Side-chain replacements in a minibinder against a DUF7878 protein

The surface covered by our binder, on the DUF7878 domain-containing protein of Dulcicalothrix desertica, combined acidic strands and loops with exposed aromatic rings and a few basic side chains. The binder was a 64-residue design with two helices.

Target sequence: MYAKRKLDNMECISPKLNFSFTNVIVLFETGGCKMLADVEGDLKITLGEKFFFDEEYILLLELAITLIKWINKIESGEIVDFYYESMDYEDEPILAFKVNTDSTWHLFSVWQNFNDSSHIFLEELIQSTKAFITHLAAHLTTNLNIDISNINVESHRFVGWVETHKNL

Starting binder: GMTEEEIEAELAELWAENWSLYGLVRDGRKAGTAKSKEDILEYLAKIFPVKKRMFQLYDELEAL

Folding the sequences together gives this model.
Amino acid sequence: MYAKRKLDNMECISPKLNFSFTNVIVLFETGGCKMLADVEGDLKITLGEKFFFDEEYILLLELAITLIKWINKIESGEIVDFYYESMDYEDEPILAFKVNTDSTWHLFSVWQNFNDSSHIFLEELIQSTKAFITHLAAHLTTNLNIDISNINVESHRFVGWVETHKNL
Amino acid sequence: GMTEEEIEAELAELWAENWSLYGLVRDGRKAGTAKSKEDILEYLAKIFPVKKRMFQLYDELEAL
Repeated sequence: MYAKRKLDNMECISPKLNFSFTNVIVLFETGGCKMLADVEGDLKITLGEKFFFDEEYILLLELAITLIKWINKIESGEIVDFYYESMDYEDEPILAFKVNTDSTWHLFSVWQNFNDSSHIFLEELIQSTKAFITHLAAHLTTNLNIDISNINVESHRFVGWVETHKNL
Repeated sequence: GMTEEEIEAELAELWAENWSLYGLVRDGRKAGTAKSKEDILEYLAKIFPVKKRMFQLYDELEAL
């Protein structure tokens, strides 16, 4: 699957990017910022026809909140890499989006199934990550009566402690 | 109650256990172990008390 853009009489191709999840587990249903440690599932990331990332027990909500922060920076005009570390794993980054010199992007993960040498359009990254966030939010609301739009994750010492001690 | 130092010491141990348990689960999957309902229940039995104690300690820490 491809997205195409014409540049200087050359056809530029970006693979289609898709985030999907299954087997969502909510351990405690405690609400609030503790849900960052509480909402887990199987995450698959495909680039075109290939599985770039296929892992179980991923903190889906933690990833989604981290993506929201990155998307907000991008949409404000800031160009910065995305770098996701999970509080549940010492390996890092679990997922990264890195900007190339031609303003396209590539994926990286310490758990990747293959090296990504593609040139992903920013619009594909934003569209696919927003779709993941939307699908996860809908799943949590519909199946678990959880509304992530109201989660205040920045005021609790749990989040602050994890960020401080995880990044020794 | 516990002092902040005592809480942080126990939290450090709980985080090490948490990371060890998740590492074991991932290593098992990569060795070709099929994921089943029984595997999920075994995982929950091991990880649940660790995370539950961590949440209790963070609540105590917040109250200080």

None of these binders was made or assayed, so every structure and outcome here is a prediction. Each candidate was built on the best design so far, which I call the baseline. Replacements always refer to the binder.

1. The first candidate combined R26V and L61W. R26, on helix 1, formed a salt bridge with target E55 and rested on W111; L61, on helix 2, contacted target R157. The pair's effect on binding: probable severe impairment. No reliable pose emerged. Losing the salt bridge may have mattered, as may the bulky tryptophan.

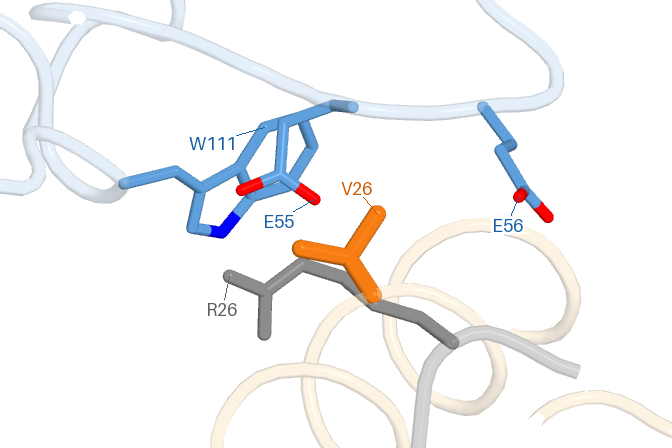
R26V near target E55, E56 and W111, with the old side chain gray, the new one orange and target residues blue. Here and below, any dashes link polar atoms that lie close in one sampled model; the discussion ignores those that don't recur across predictions.

2. I40Y and D59N both lay on helix 2, where I40 grazed target Y57 and D59 paired with target K34. Within the binder, these changes sharply decreased predicted affinity. The complex could not be placed with confidence; neutralizing the partner of K34 was one possible cause.

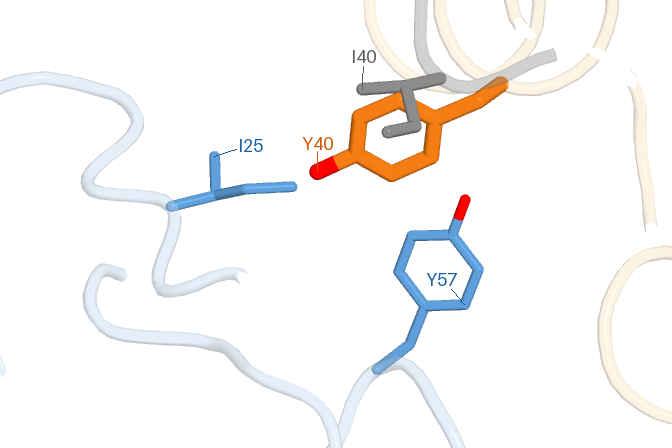
I40Y overlaid on the earlier pose, beside target I25 and Y57.

3. Next came L11I and Y22F. L11 touched target W161, while Y22 hydrogen-bonded to target E40 and D88 and lay against Y57 and Y89. Judged against the baseline, the pair conferred diminished predicted binding. F22 kept the aromatic contacts but lost both hydrogen bonds, and I11 had no lasting contact. Either loss could have contributed.

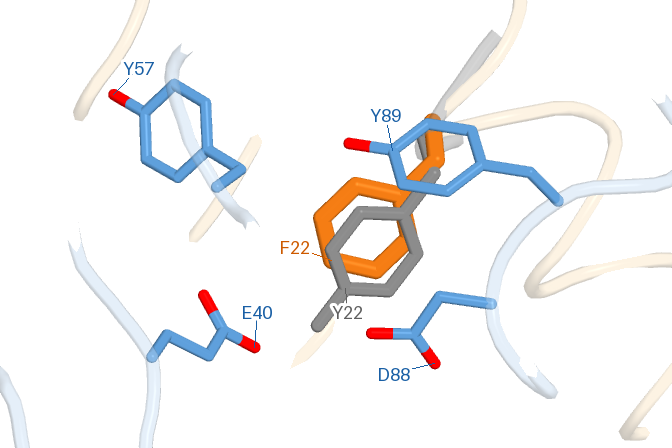
Y22F among target E40, Y57, D88 and Y89.

4. Y22K and R26H replaced the tyrosine facing target E40 and D88 and the arginine facing target E55. With these swapped in, the binder was predicted to bind much like the baseline. K22 formed salt bridges with E40 and D88, and H26 hydrogen-bonded to target E55 and W111. Gains and losses perhaps balanced, and neither replacement was kept.

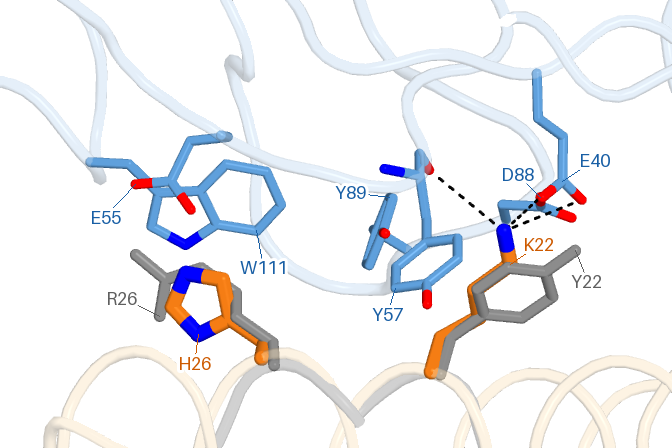
Y22K and R26H with target E40, E55, Y57, D88, Y89 and W111.

5. L11R and F48W altered two hydrophobic contacts, L11 with target W161 and F48 with target L27 and F28. The computed verdict: a large impairment. With no dependable pose, I could only suspect that added charge or bulk suited these nonpolar patches poorly.

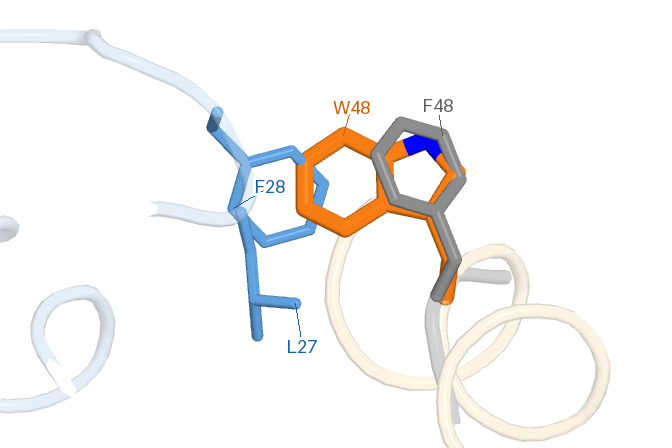
F48W overlaid on the earlier pose, beside target L27 and F28.

6. W15V came with K30Y. W15 lay against target M87, W161 and V162, whereas K30 had no regular partner. The changes greatly decreased predicted affinity and left the pose uncertain. Valine probably could not cover the surface that tryptophan had, though it was not tried alone.

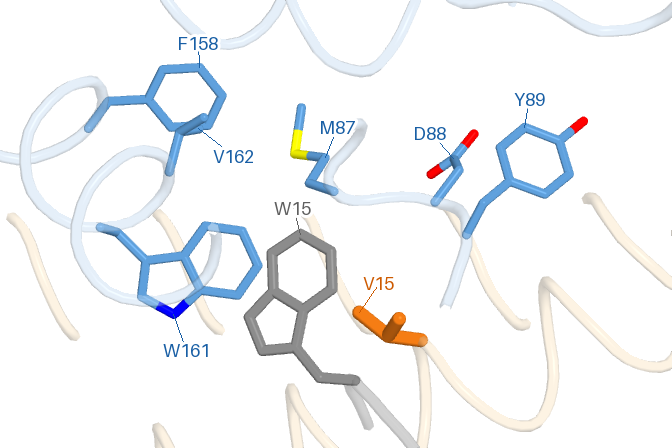
W15V with target M87, D88, Y89, F158, W161 and V162.

7. Y22S and V25P changed two helix 1 residues touching target Y57, with Y22 also bonding to target E40 and D88. Against the baseline, they conferred much poorer modelled binding, without a trustworthy pose. Serine was perhaps too short to reach the acids, and proline tends to disrupt helices.

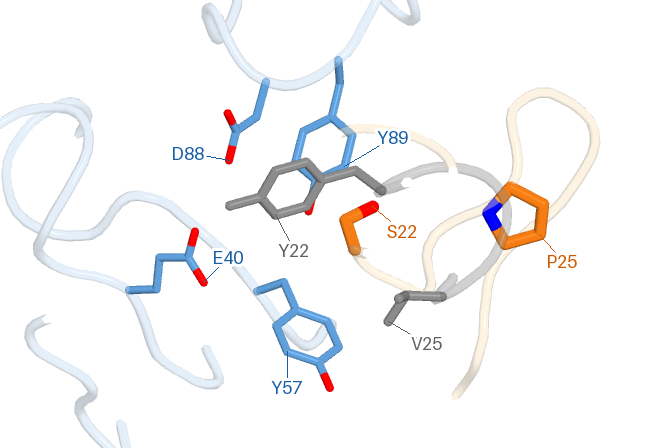
Y22S and V25P near target E40, Y57, D88 and Y89.

8. Y22R and F48H revisited the tyrosine at target E40 and D88 and the phenylalanine at target L27 and F28. The binder ended up far stronger in prediction and became the baseline. R22 made salt bridges to both acids, H48 retained F28, and binder E8 reached target W161, although a few other contacts disappeared. Arginine's broad, charged tip plausibly suited the paired carboxylates, but its share could not be separated from that of H48.

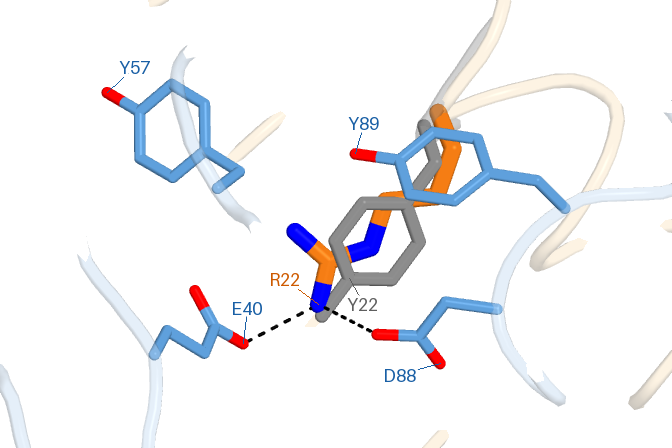
Y22R among target E40, Y57, D88 and Y89.

9. R22E and L44I followed. R22 bridged target E40 and D88, and L44 leaned on target Y57. Their effect on binding: probable heavy impairment. No convincing pose remained, most likely because glutamate brought negative charge toward two acids.

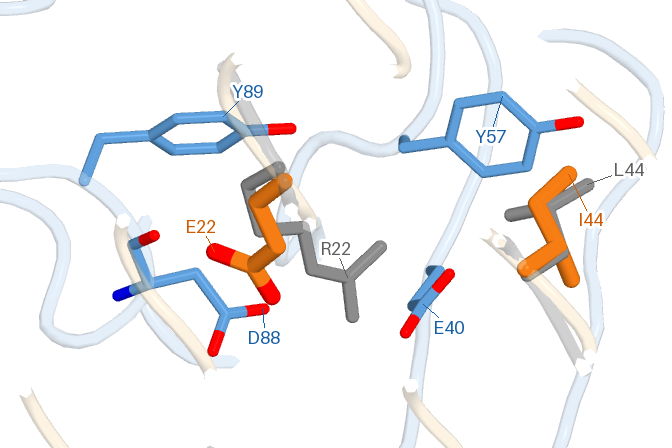
R22E and L44I overlaid on the earlier pose, with target E40, Y57, D88 and Y89.

10. W19F was paired with R29N. W19 hydrogen-bonded to the backbone of target M87 and covered D88 through E90 and K166; R29 engaged target D54, E55 and E56. The changes markedly decreased predicted affinity. F19 lost the backbone bond and K166, while N29 bonded only to E56. The missing hydrogen-bond donor and the lost E55 salt bridge were both plausible causes.

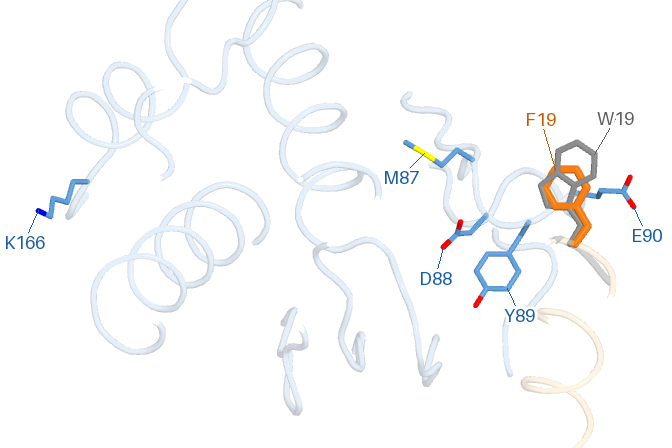
W19F with target M87, D88, Y89, E90 and K166.

11. W19R and Y58D replaced that same tryptophan and a tyrosine resting on target F158 and W161. Judged against the baseline, they conferred improved predicted binding, and both were carried forward. R19 preserved the bond to target M87, and D58 formed a salt bridge with target K34 while retaining F158. Unlike phenylalanine, arginine could still donate a hydrogen bond, and its charge may have suited the acidic loop.

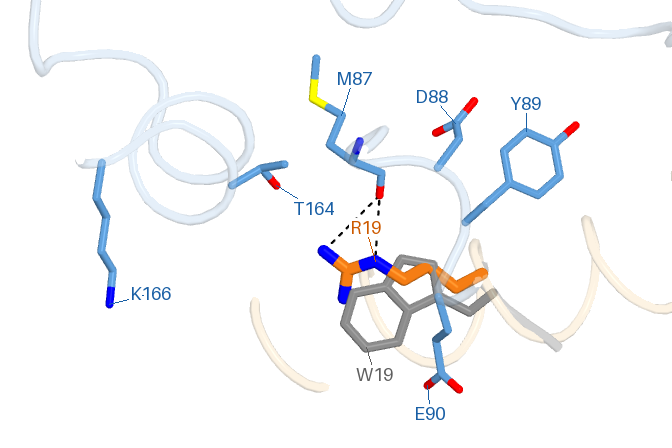
W19R with target M87, D88, Y89, E90, T164 and K166.

12. D58Y and E62D changed the salt-bridge partners of target K34 and R157, respectively. The resulting binder was expected to bind about like the baseline, which stayed. Y58 regained target W161, as did binder L11 and W15, while D62 only brushed R157. Extra packing may have offset the lost charge pairs.

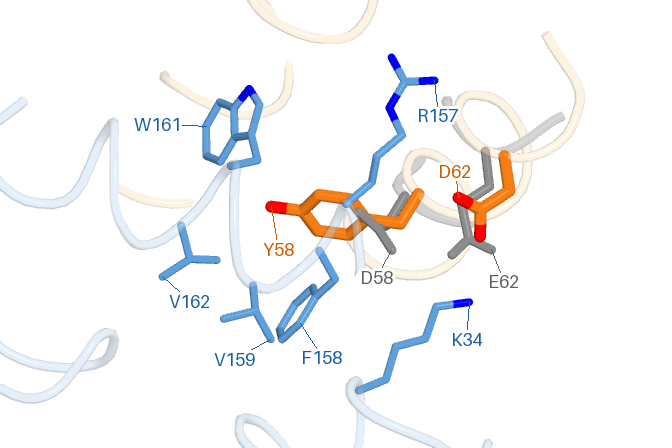
D58Y and E62D near target K34, R157, F158 and W161.

13. D59E and E62N also involved acids paired with target K34 and R157. Their effect on binding: probable impairment. E59 scarcely reached K34, and N62 hydrogen-bonded to target H156 instead. Both salt bridges were gone, suggesting that side-chain length mattered alongside charge.

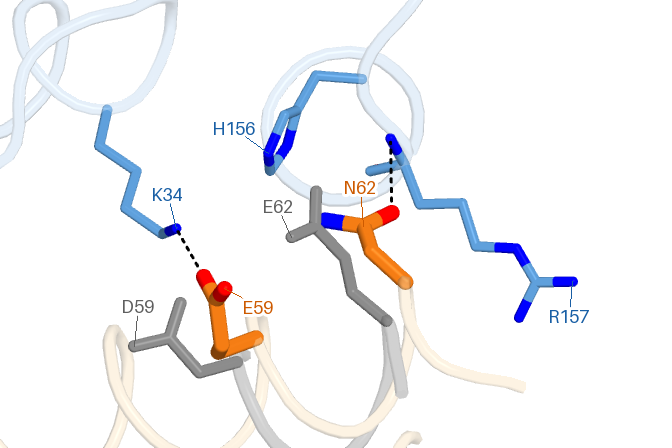
E62N and D59E with target K34, H156 and R157.

14. S20R accompanied R26H. S20 had no stable target contact; R26 engaged target E55 and W111. These changes increased predicted affinity and entered the baseline. H26 hydrogen-bonded to E55 and stayed against W111, while R20 found no steady partner. The contacts did not explain the gain.

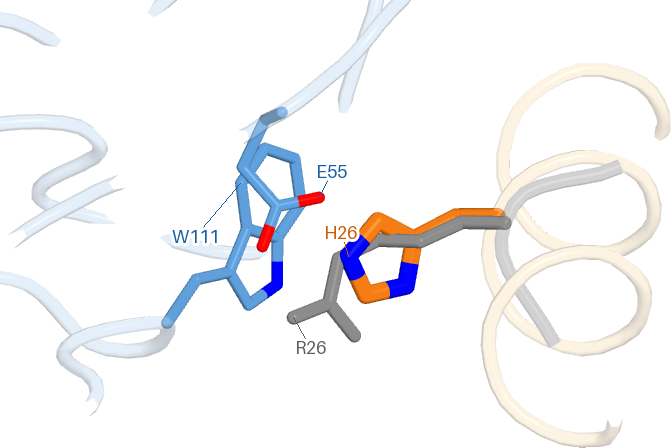
R26H beside target E55 and W111.

15. N18K and L44F replaced an asparagine bonded to target D88 and a leucine against target Y57. They conferred greatly diminished binding in the model. K18 reached target D88 and A37, F44 moved to target I25 and L27, and the pose shifted, rearranging the contacts of binder L11 and W15. The larger side chains may not have fitted the earlier arrangement.

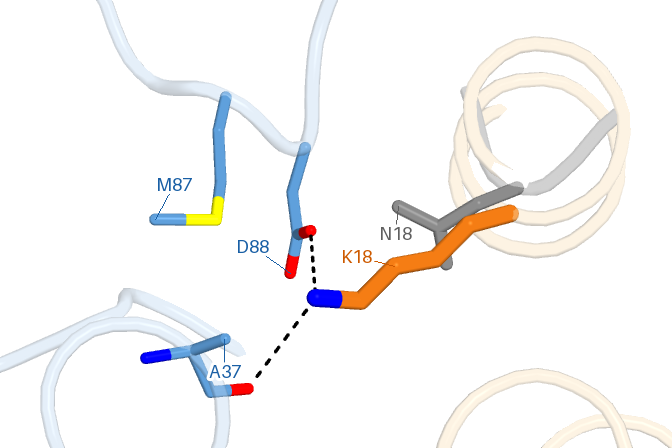
N18K with target A37, M87 and D88.

16. R22P and R29F replaced arginines paired with target E40 and D88, and with target E55 and E56. The binder came out far weaker in prediction, with no settled pose. Removing those salt bridges and putting proline within a helix probably both hurt.

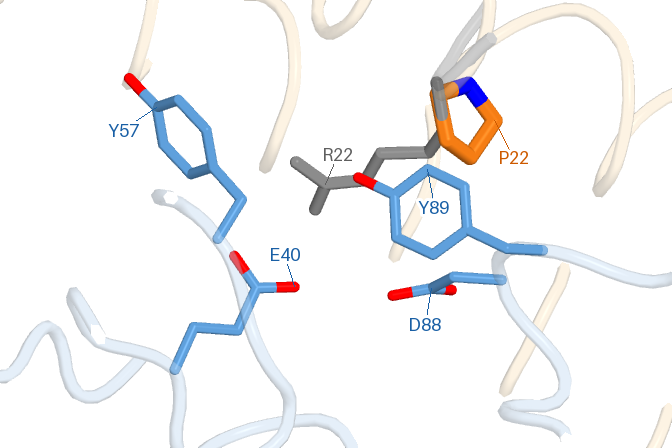
R22P near target E40, Y57, D88 and Y89.

17. V25I and H48D changed the residues lying on target Y57 and F28, respectively. The result for binding: probable impairment. Binder I25 kept Y57, but D48 hardly met F28, and binder D58 lost its bond to the backbone of target V159. A small carboxylate was presumably a poor substitute for a ring.

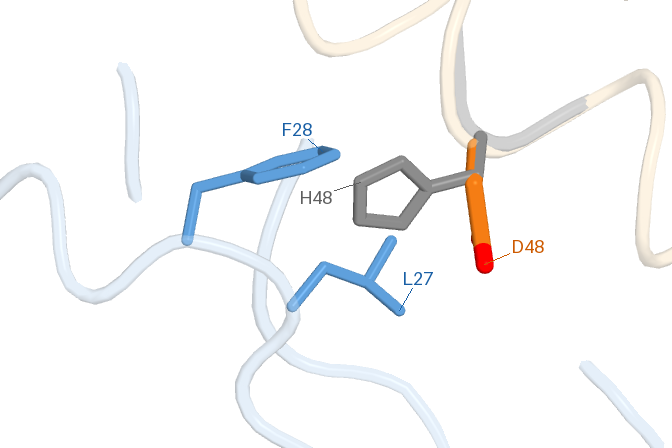
H48D beside target L27 and F28.

18. L11M came with V25Q. L11 now touched target V159, and V25 touched target Y57. The changes steeply decreased computed affinity. Q25 retained Y57, but M11 lacked a consistent contact; binder W15 lost target F158 and G160, and binder R19 lost its bond to target M87. Helix 1 may have become less well seated.

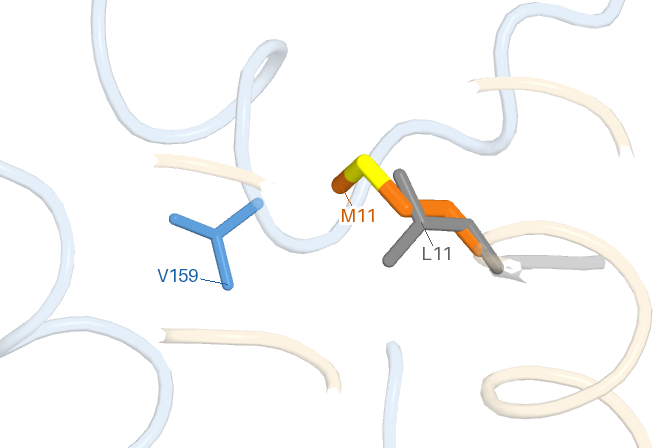
L11M beside target V159.

19. L44H and L61I replaced leucines that respectively rested on target Y57 and skimmed target V159. Against the baseline, they conferred far weaker predicted binding. H44 hydrogen-bonded to Y57 and I61 met target R157, but binder L11 and D58 lost their contacts with V159. Burying a polar histidine may have cost more than its bond returned.

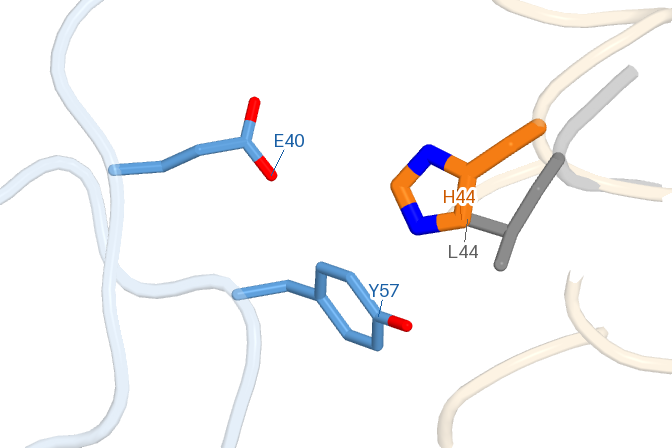
L44H near target E40 and Y57.

The best design was candidate 14, carrying W19R, S20R, Y22R, R26H, F48H and Y58D. It was predicted to bind far better than the starting binder, with a confidently modelled interface.

Final binder: GMTEEEIEAELAELWAENRRLRGLVHDGRKAGTAKSKEDILEYLAKIHPVKKRMFQLDDELEAL

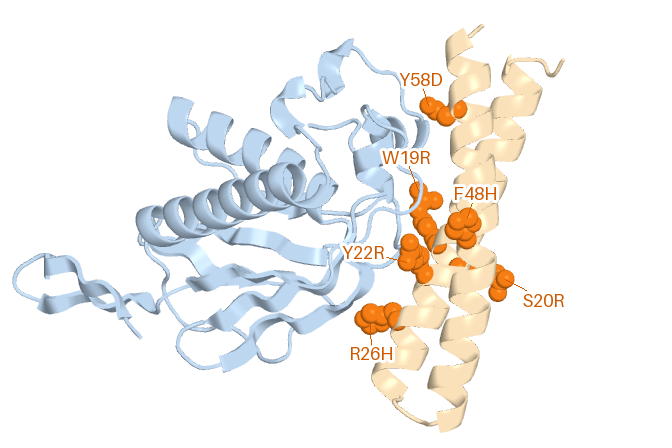
The final complex, with the target pale blue, the binder pale orange and side chains that differ from the start as orange spheres.

So what did this target want? On helix 1, the predictions favored positive charges and hydrogen-bond donors: R22 between target E40 and D88, R19 at the backbone of target M87, N18 at target D88, and H26 and R29 near target E55. They also favored nonpolar packing, with L11 and W15 by the target's F158 to G160 stretch and compact V25 and L44 on target Y57.

On helix 2, the preferred design placed the rings of H48 and F55 against target F28, K51 at target D88, and D58 and D59 at target K34, although tyrosine at 58 appeared workable. Because replacements came in pairs, individual preferences remained inferences. The predictions argued against prolines in helix 1, acids at binder positions 22 and 48, shrinking W15, and bulky or polar substitutes for L44.